# Tuning a minibinder against a bacterial receiver domain

The target is a bacterial protein containing a response regulator receiver domain, a fold familiar from two-component signalling. The site is an exposed β-strand and the helices beside it, a largely hydrophobic surface with charged residues around its rim. A 64-residue minibinder pairs its first strand with the target strand and lays its helix alongside.

Target sequence: MKDQIQPLQILLLEDDDADVKAVQRTFKKAKIANPIIRAVDGVEGLEILRGTNGREKLNMPYLVLVDLNMPRMGGIDFIRELRADEELKKTIVFILTTSKSQEDKAKAYDLNVAGYIVKEVAGQDFLRLVELVDAYWRIVELPD

Starting binder sequence: PRYRPPTIILEPDDEKGVYRATFIYWPRGAREPRVKILEVPKEEGVREFYRRVYEIRRELLALM

Predicted complex (target, then binder):
Amino acid sequence: MKDQIQPLQILLLEDDDADVKAVQRTFKKAKIANPIIRAVDGVEGLEILRGTNGREKLNMPYLVLVDLNMPRMGGIDFIRELRADEELKKTIVFILTTSKSQEDKAKAYDLNVAGYIVKEVAGQDFLRLVELVDAYWRIVELPD
Amino acid sequence: PRYRPPTIILEPDDEKGVYRATFIYWPRGAREPRVKILEVPKEEGVREFYRRVYEIRRELLALM
């Protein structure tokens, strides 16, 4: 039923299967049961969020964990699409990427991301940070 | 109601030998963002780094 509290879903946009497995292994080691839905790029990510191209639409609660370097539509362009979409513009986004570049960090900041995490420092505990951020922002936004 | 959630940047700094967290946030009523930086020596480990990141984020949210 939609009025029950649902576990937070993680939409993971990542084209590198090894990095997907690393995230999944981190969840398993931390005993984090949140569902992970994987998209290989920004195009597939949008199809899942919008329920288009034969995909079942992903319903709240969810957040997006996105790599910047992906084929067809990279992470920055994907986030731009989110912010331009009236239905998706408040989507909580965390960037998980190898990029340390100041340009990428500046672009991410301008697109109002909740976090920019360089993969080297990603560990089991960042997921608790993500969950706390989601719970806080859902409470602060307009109640229904 | 709060308008802008904080942005958190988590990265290594190999030259300094630290993990760095940069917090960009808007305290209630602020016209401009504030910046807080946490640096933790890498030898303390990623778990200790996140423990302090988590603690600071909680404190900053209370200001917003």

All structures here are computed, and every verdict on binding comes from a prediction of the interface, not from a measurement. Each candidate is made from the parent, meaning the best design so far. Mutations are always in the binder, and any residue numbered above 64 belongs to the target.

## 1. P6L and Y50F

P6, in the loop before the binder's first strand, only grazes target A114. Y50, on the binder's helix, hydrogen-bonds to the backbone of target V121 and rests against D125. The double variant is predicted to bind worse, and it is dropped.

L6 makes only glancing contact with V113 and A114, while F50 gives up the hydrogen bond and meets V121, R128 and L132. Elsewhere, binder R4 loses its hydrogen bond to N112, P12 leaves V121 and W26 leaves Y109, although T7 now touches that ring. The losses may outweigh the gains, but neither mutation can be blamed alone.

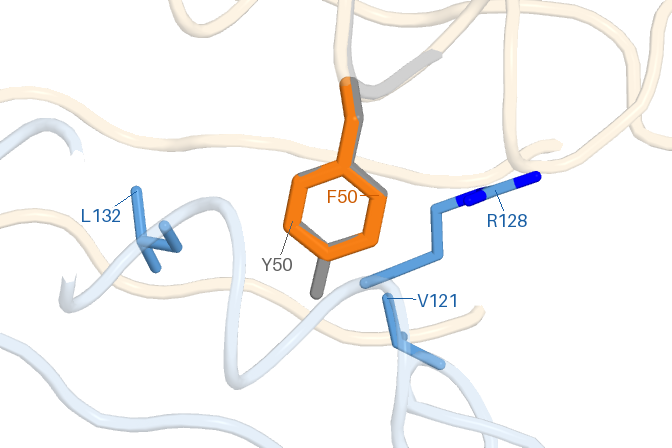
Y50F near target V121, R128 and L132, with the old binder laid onto the new pose, the old side chain gray, the new one orange and target residues blue. Throughout, dashed lines are the polar contacts of just the one model drawn; only those that persist from model to model count as bonds in the text.

## 2. L10I and R57M

L10, in the first strand, forms backbone hydrogen bonds with target Y116 and V118 and touches I117. R57, on the helix, scarcely reaches L132. According to the prediction, the pair makes the binder far better at holding the target, and this candidate becomes the parent.

I10 keeps those contacts and adds V121, while M57 settles against L132. A close approach between the positive charges of binder R47 and target R128 also disappears. Isoleucine favors strands, and methionine suits a hydrophobic neighbor better than arginine does, so either or both could account for the gain.

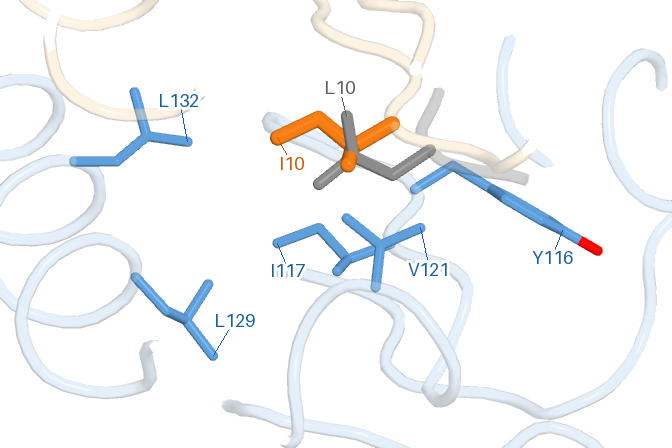
L10I with target Y116, I117, V121, L129 and L132.

## 3. Y50D and Y54A

In this parent, Y50 lies against target V121 and D125, while Y54, a helical turn away, has no steady partner. Carrying both mutations, the binder is expected to underperform the parent, which stays.

D50 touches R128 but also brings its negative charge close to D125, and A54 just brushes E131. Charge repulsion and the lost ring contact with V121 are plausible costs.

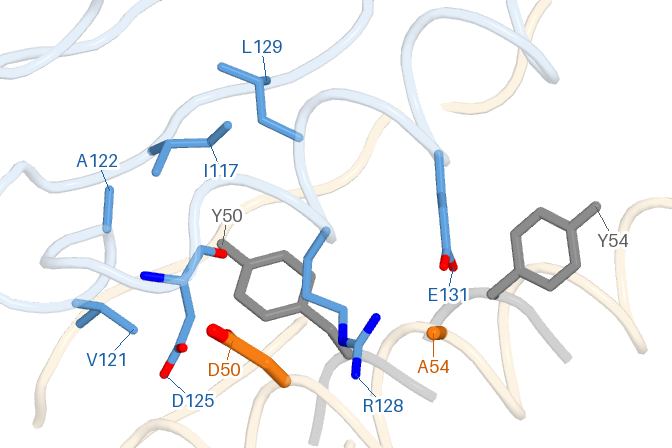
Y50D and Y54A among target residues including V121, D125, R128 and E131.

## 4. Y50F

This mutation removes only the hydroxyl from Y50, the helix residue beside target V121 and D125. The Y50F variant is predicted to bind better, and it is kept.

F50 contacts V121, R128, L129 and L132, a mostly nonpolar setting that probably suits a ring without a polar tip. Hydrogen bonds also appear from the backbone of binder P6 to Y136 and from binder Y19 to Q124, though R47 again approaches R128. Candidate 1 contains the same mutation, so its value seems to depend on the accompanying changes.

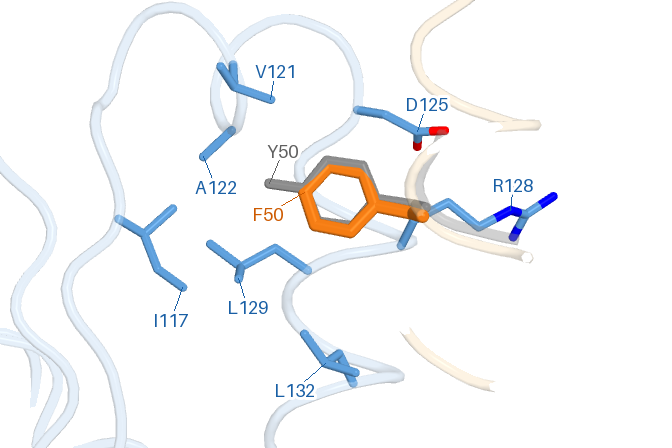
Y50F among target residues including V121, D125, R128, L129 and L132.

## 5. F50A and V53I

F50 sits among target V121, R128, L129 and L132, and its helix neighbor V53 also touches L132. The prediction is that these mutations make the binder far worse at holding the target, so neither is retained.

The pose shifts, leaving A50 against D125 and I53 against F126 and L129. Binder R47 gains a salt bridge to D125, but the hydrogen bonds to Y136 and Q124 vanish. One extra carbon at position 53 probably cannot replace a whole ring at position 50.

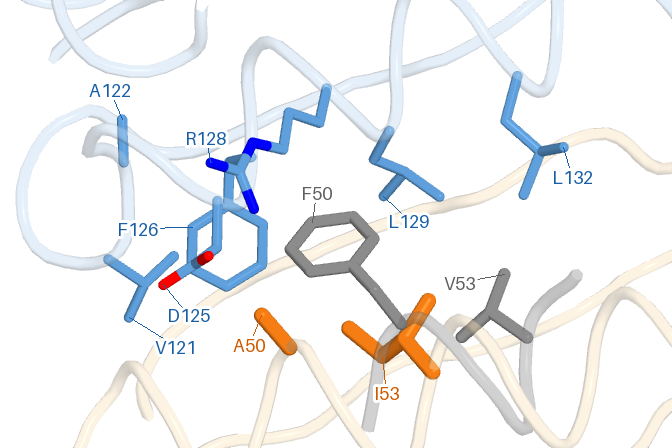
F50A and V53I among target residues including V121, D125, F126, L129 and L132.

## 6. R47F and F50L

R47, on the helix, lies against target R128 despite their like charges, and F50 spans V121, R128, L129 and L132. With both replaced, the binder falls far behind the parent in predicted binding and is set aside.

F47 removes the repulsion and touches D125 and R128, but L50 hardly reaches L129. The hydrogen bonds to Y136 and Q124 are again lost. Position 50 seems to need the reach of phenylalanine as well as its hydrophobicity, though R47F may share the blame.

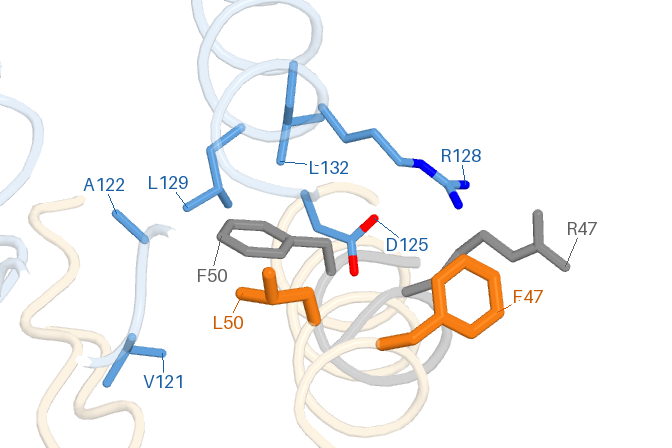
F50L and R47F among target residues including V121, D125, R128, L129 and L132.

## 7. P12S

P12, toward the end of the first strand, nestles among target K100, V118, E120 and V121. The P12S variant is predicted to bind far worse and is dropped.

The binder cannot be placed reliably on the target, so there are no new contacts to interpret. Proline offers a compact nonpolar ring and restricts the backbone, and serine may forfeit both benefits.

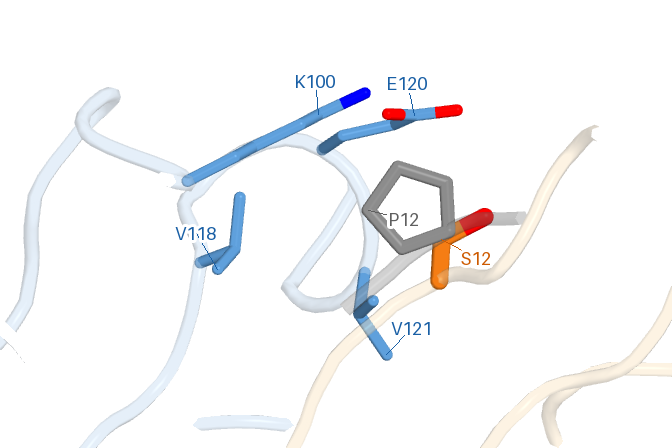
P12S with target K100, V118, E120 and V121.

## 8. P12N and M57Y

P12 touches target K100, V118, E120 and V121, while M57 on the helix now lies across L132, A135 and Y136. According to the prediction, the two mutations leave the binder far worse at holding the target, and the parent stands.

Again no trustworthy arrangement emerges. Losing the proline could be enough, as candidate 7 suggests, so the result says little about tyrosine at position 57.

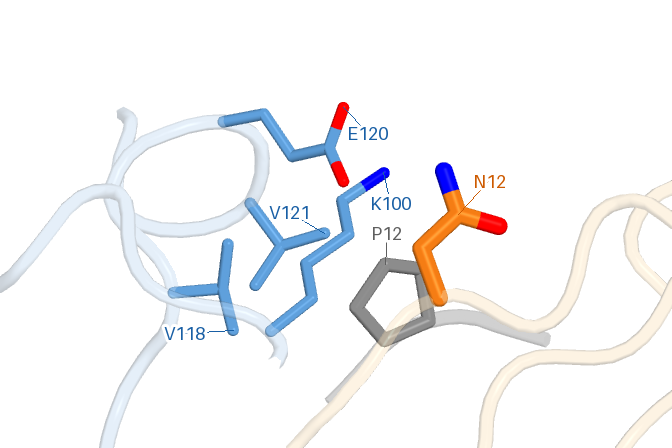
P12N with target K100, V118, E120 and V121.

## 9. P6L

The loop residue P6 now leans on target Y136 and hydrogen-bonds to it through the backbone. Carrying P6L, the binder is predicted to outperform the parent, and it takes the parent's place.

L6 keeps both interactions, so its own contacts do not explain the gain. Elsewhere, binder P5 moves from V140 to N112, T7 replaces W26 against Y109, and L61 reaches V140. Freeing the backbone from proline may let the loop settle more favorably. Both mutations of candidate 1 have now been accepted, in a background containing I10 and M57.

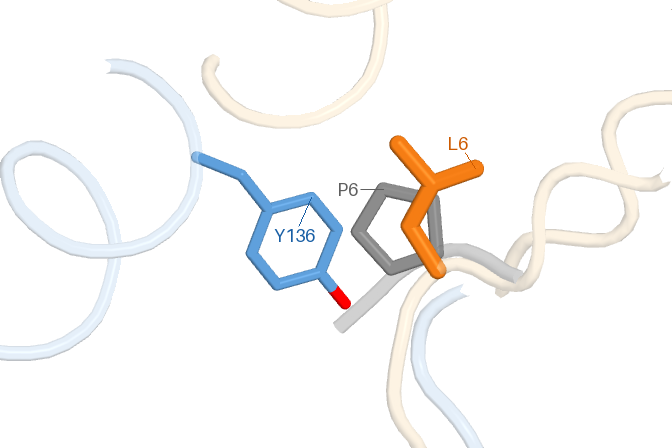
P6L with target Y136.

## 10. I24M and R58V

I24, in the binder's second strand, touches target Y109, and R58, on the helix, touches I139. The double variant brings no clear gain or loss in predicted binding, so the parent is unchanged.

M24 still meets Y109, while the shorter V58 only skims I139. Both positions appear tolerant, unless the two effects cancel.

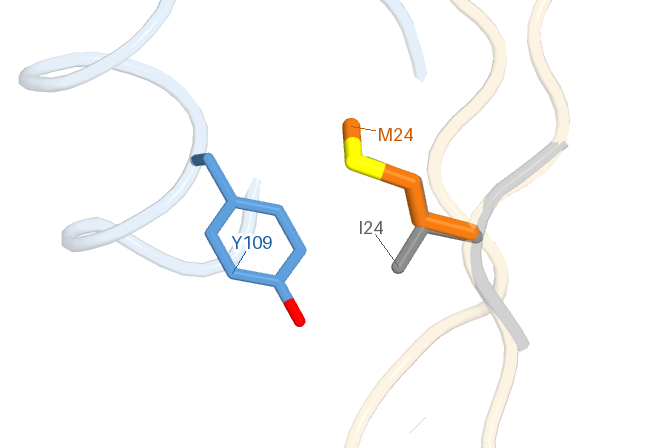
I24M with target Y109.

## 11. I24S

Here I24, against target Y109, gives way to a small polar residue. By the prediction, I24S makes the binder about as good at holding the target as before, and it is not carried forward.

S24 stays in contact with Y109 and adds a hydrogen bond to it. That bond may offset the lost nonpolar surface, or the position may simply contribute little.

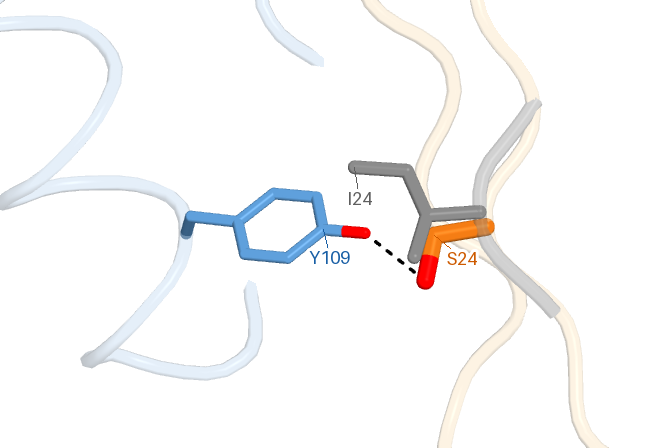
I24S with target Y109.

## 12. I8P

I8, in the first strand, makes backbone hydrogen bonds with target A114 and Y116. With I8P, the binder is expected to underperform the parent by a wide margin, and the candidate is discarded.

P8 touches G115 and keeps the bond to Y116, but loses the one to A114. Proline has no amide hydrogen to donate, which probably weakens the strand pairing. The contacts of binder T7 with Y109, and of Y19 and V46 with Q124, also disappear.

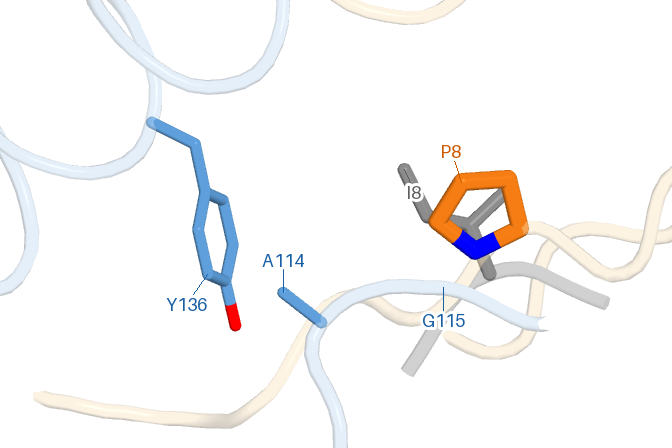
I8P with target A114, G115 and Y136.

## 13. L61F

L61, near the end of the helix, rests on target Y136, I139 and V140. The L61F variant is computed to bind about equally well, and the parent remains.

F61 meets the same residues. This patch seems to accept a larger hydrophobic group without rewarding it.

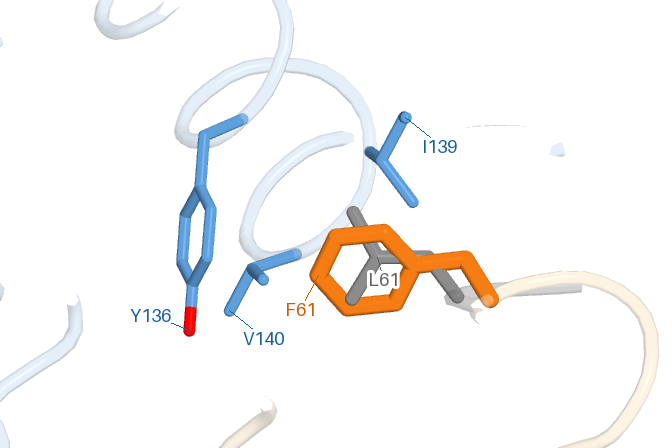
L61F with target Y136, I139 and V140.

## 14. I8Y

An aromatic residue replaces I8, whose backbone pairs with target A114 and Y116. According to the prediction, I8Y makes the binder far worse at holding the target, so isoleucine stays.

Y8 preserves the pairing and reaches F94, G115, I117 and L129, while binder P5 and R47 stop resting against N112 and R128, respectively. The contacts alone do not explain so large a loss. The ring may crowd the interface or bury its hydroxyl without a partner.

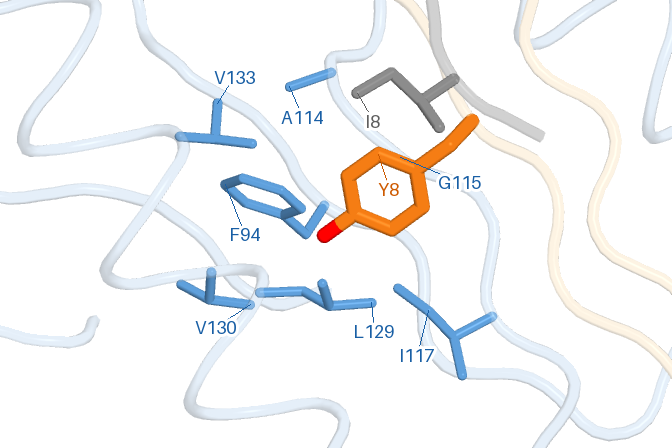
I8Y among target residues including F94, A114, G115, I117 and L129.

## 15. L6F and P12L

L6, in the loop, touches target Y136 and hydrogen-bonds to it, while P12, in the strand, meets K100, V118, E120 and V121. Bearing both mutations, the binder trails the parent in predicted binding and is not kept.

F6 stays on Y136 without the backbone hydrogen bond, and L12 retains only E120. Leucine apparently cannot reproduce the fit of proline, although the change in the loop may also contribute.

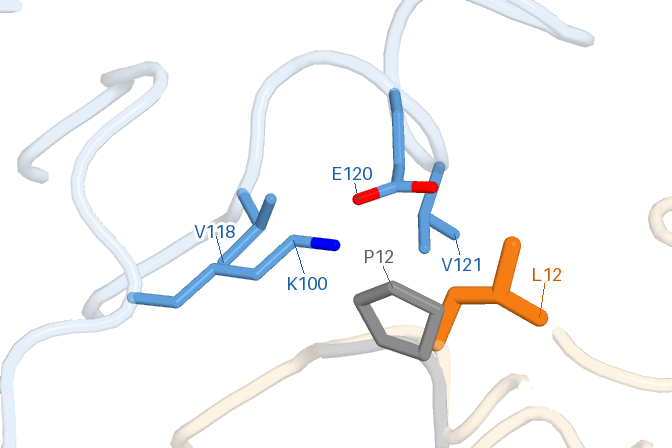
P12L with target K100, V118, E120 and V121.

## 16. I8V

This mutation trims one carbon from I8, the strand residue paired with target A114 and Y116. The I8V variant is predicted to bind worse and is dropped.

V8 keeps both backbone partners, so the contacts offer no explanation. Taken with I8Y, the result suggests that isoleucine is close to the preferred size.

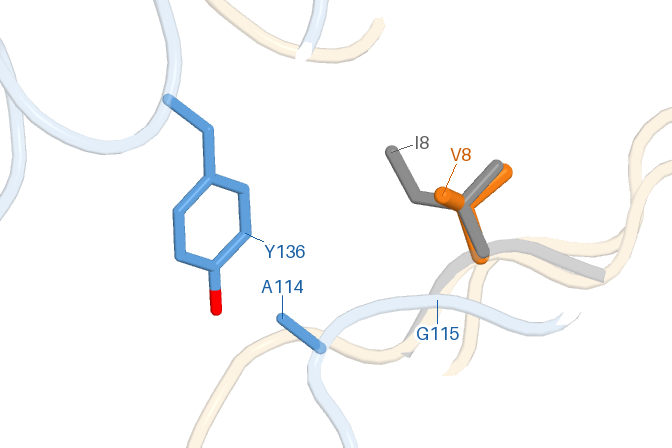
I8V with target A114, G115 and Y136.

## The resulting design and the target's preferences

The best design is candidate 9, which carries P6L, L10I, Y50F and R57M. Its interface is modelled with confidence, and it is predicted to bind far better than the starting design.

Final binder sequence: PRYRPLTIIIEPDDEKGVYRATFIYWPRGAREPRVKILEVPKEEGVREFFRRVYEIMRELLALM

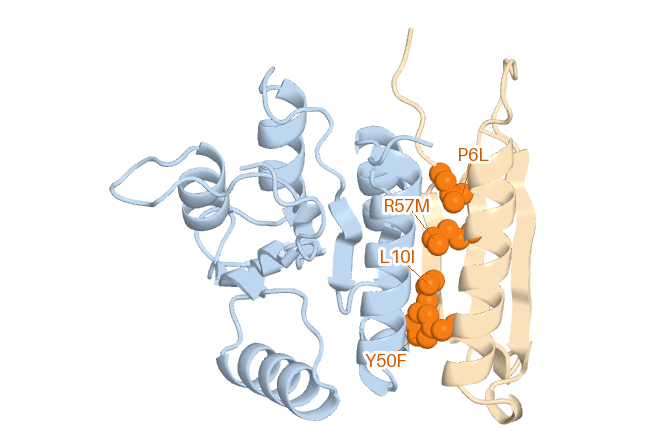
The whole final complex, with the target pale blue, the binder pale orange and the side chains that differ from the start as orange spheres.

The predictions favor a binder strand that pairs, through positions 8 and 10, with the backbone of target A114, Y116 and V118. Isoleucine serves at both, though its benefit at position 10 is seen only together with M57. Proline is favored at position 12, against V118 and V121. At the rim, binder E11 and K42 form modelled salt bridges with K105 and E120, whose value is untested.

Along the helix, the predictions favor nonpolar side chains: phenylalanine at 50 among V121, L129 and L132, methionine at 57 across L132, A135 and Y136, and leucine or phenylalanine at 61. With that helix and strand in place, leucine is preferred at loop position 6. Position 24 accepts polar and nonpolar residues alike.

They disfavor replacing P12, putting proline, tyrosine or valine at position 8, and combinations that leave position 50 smaller or acidic.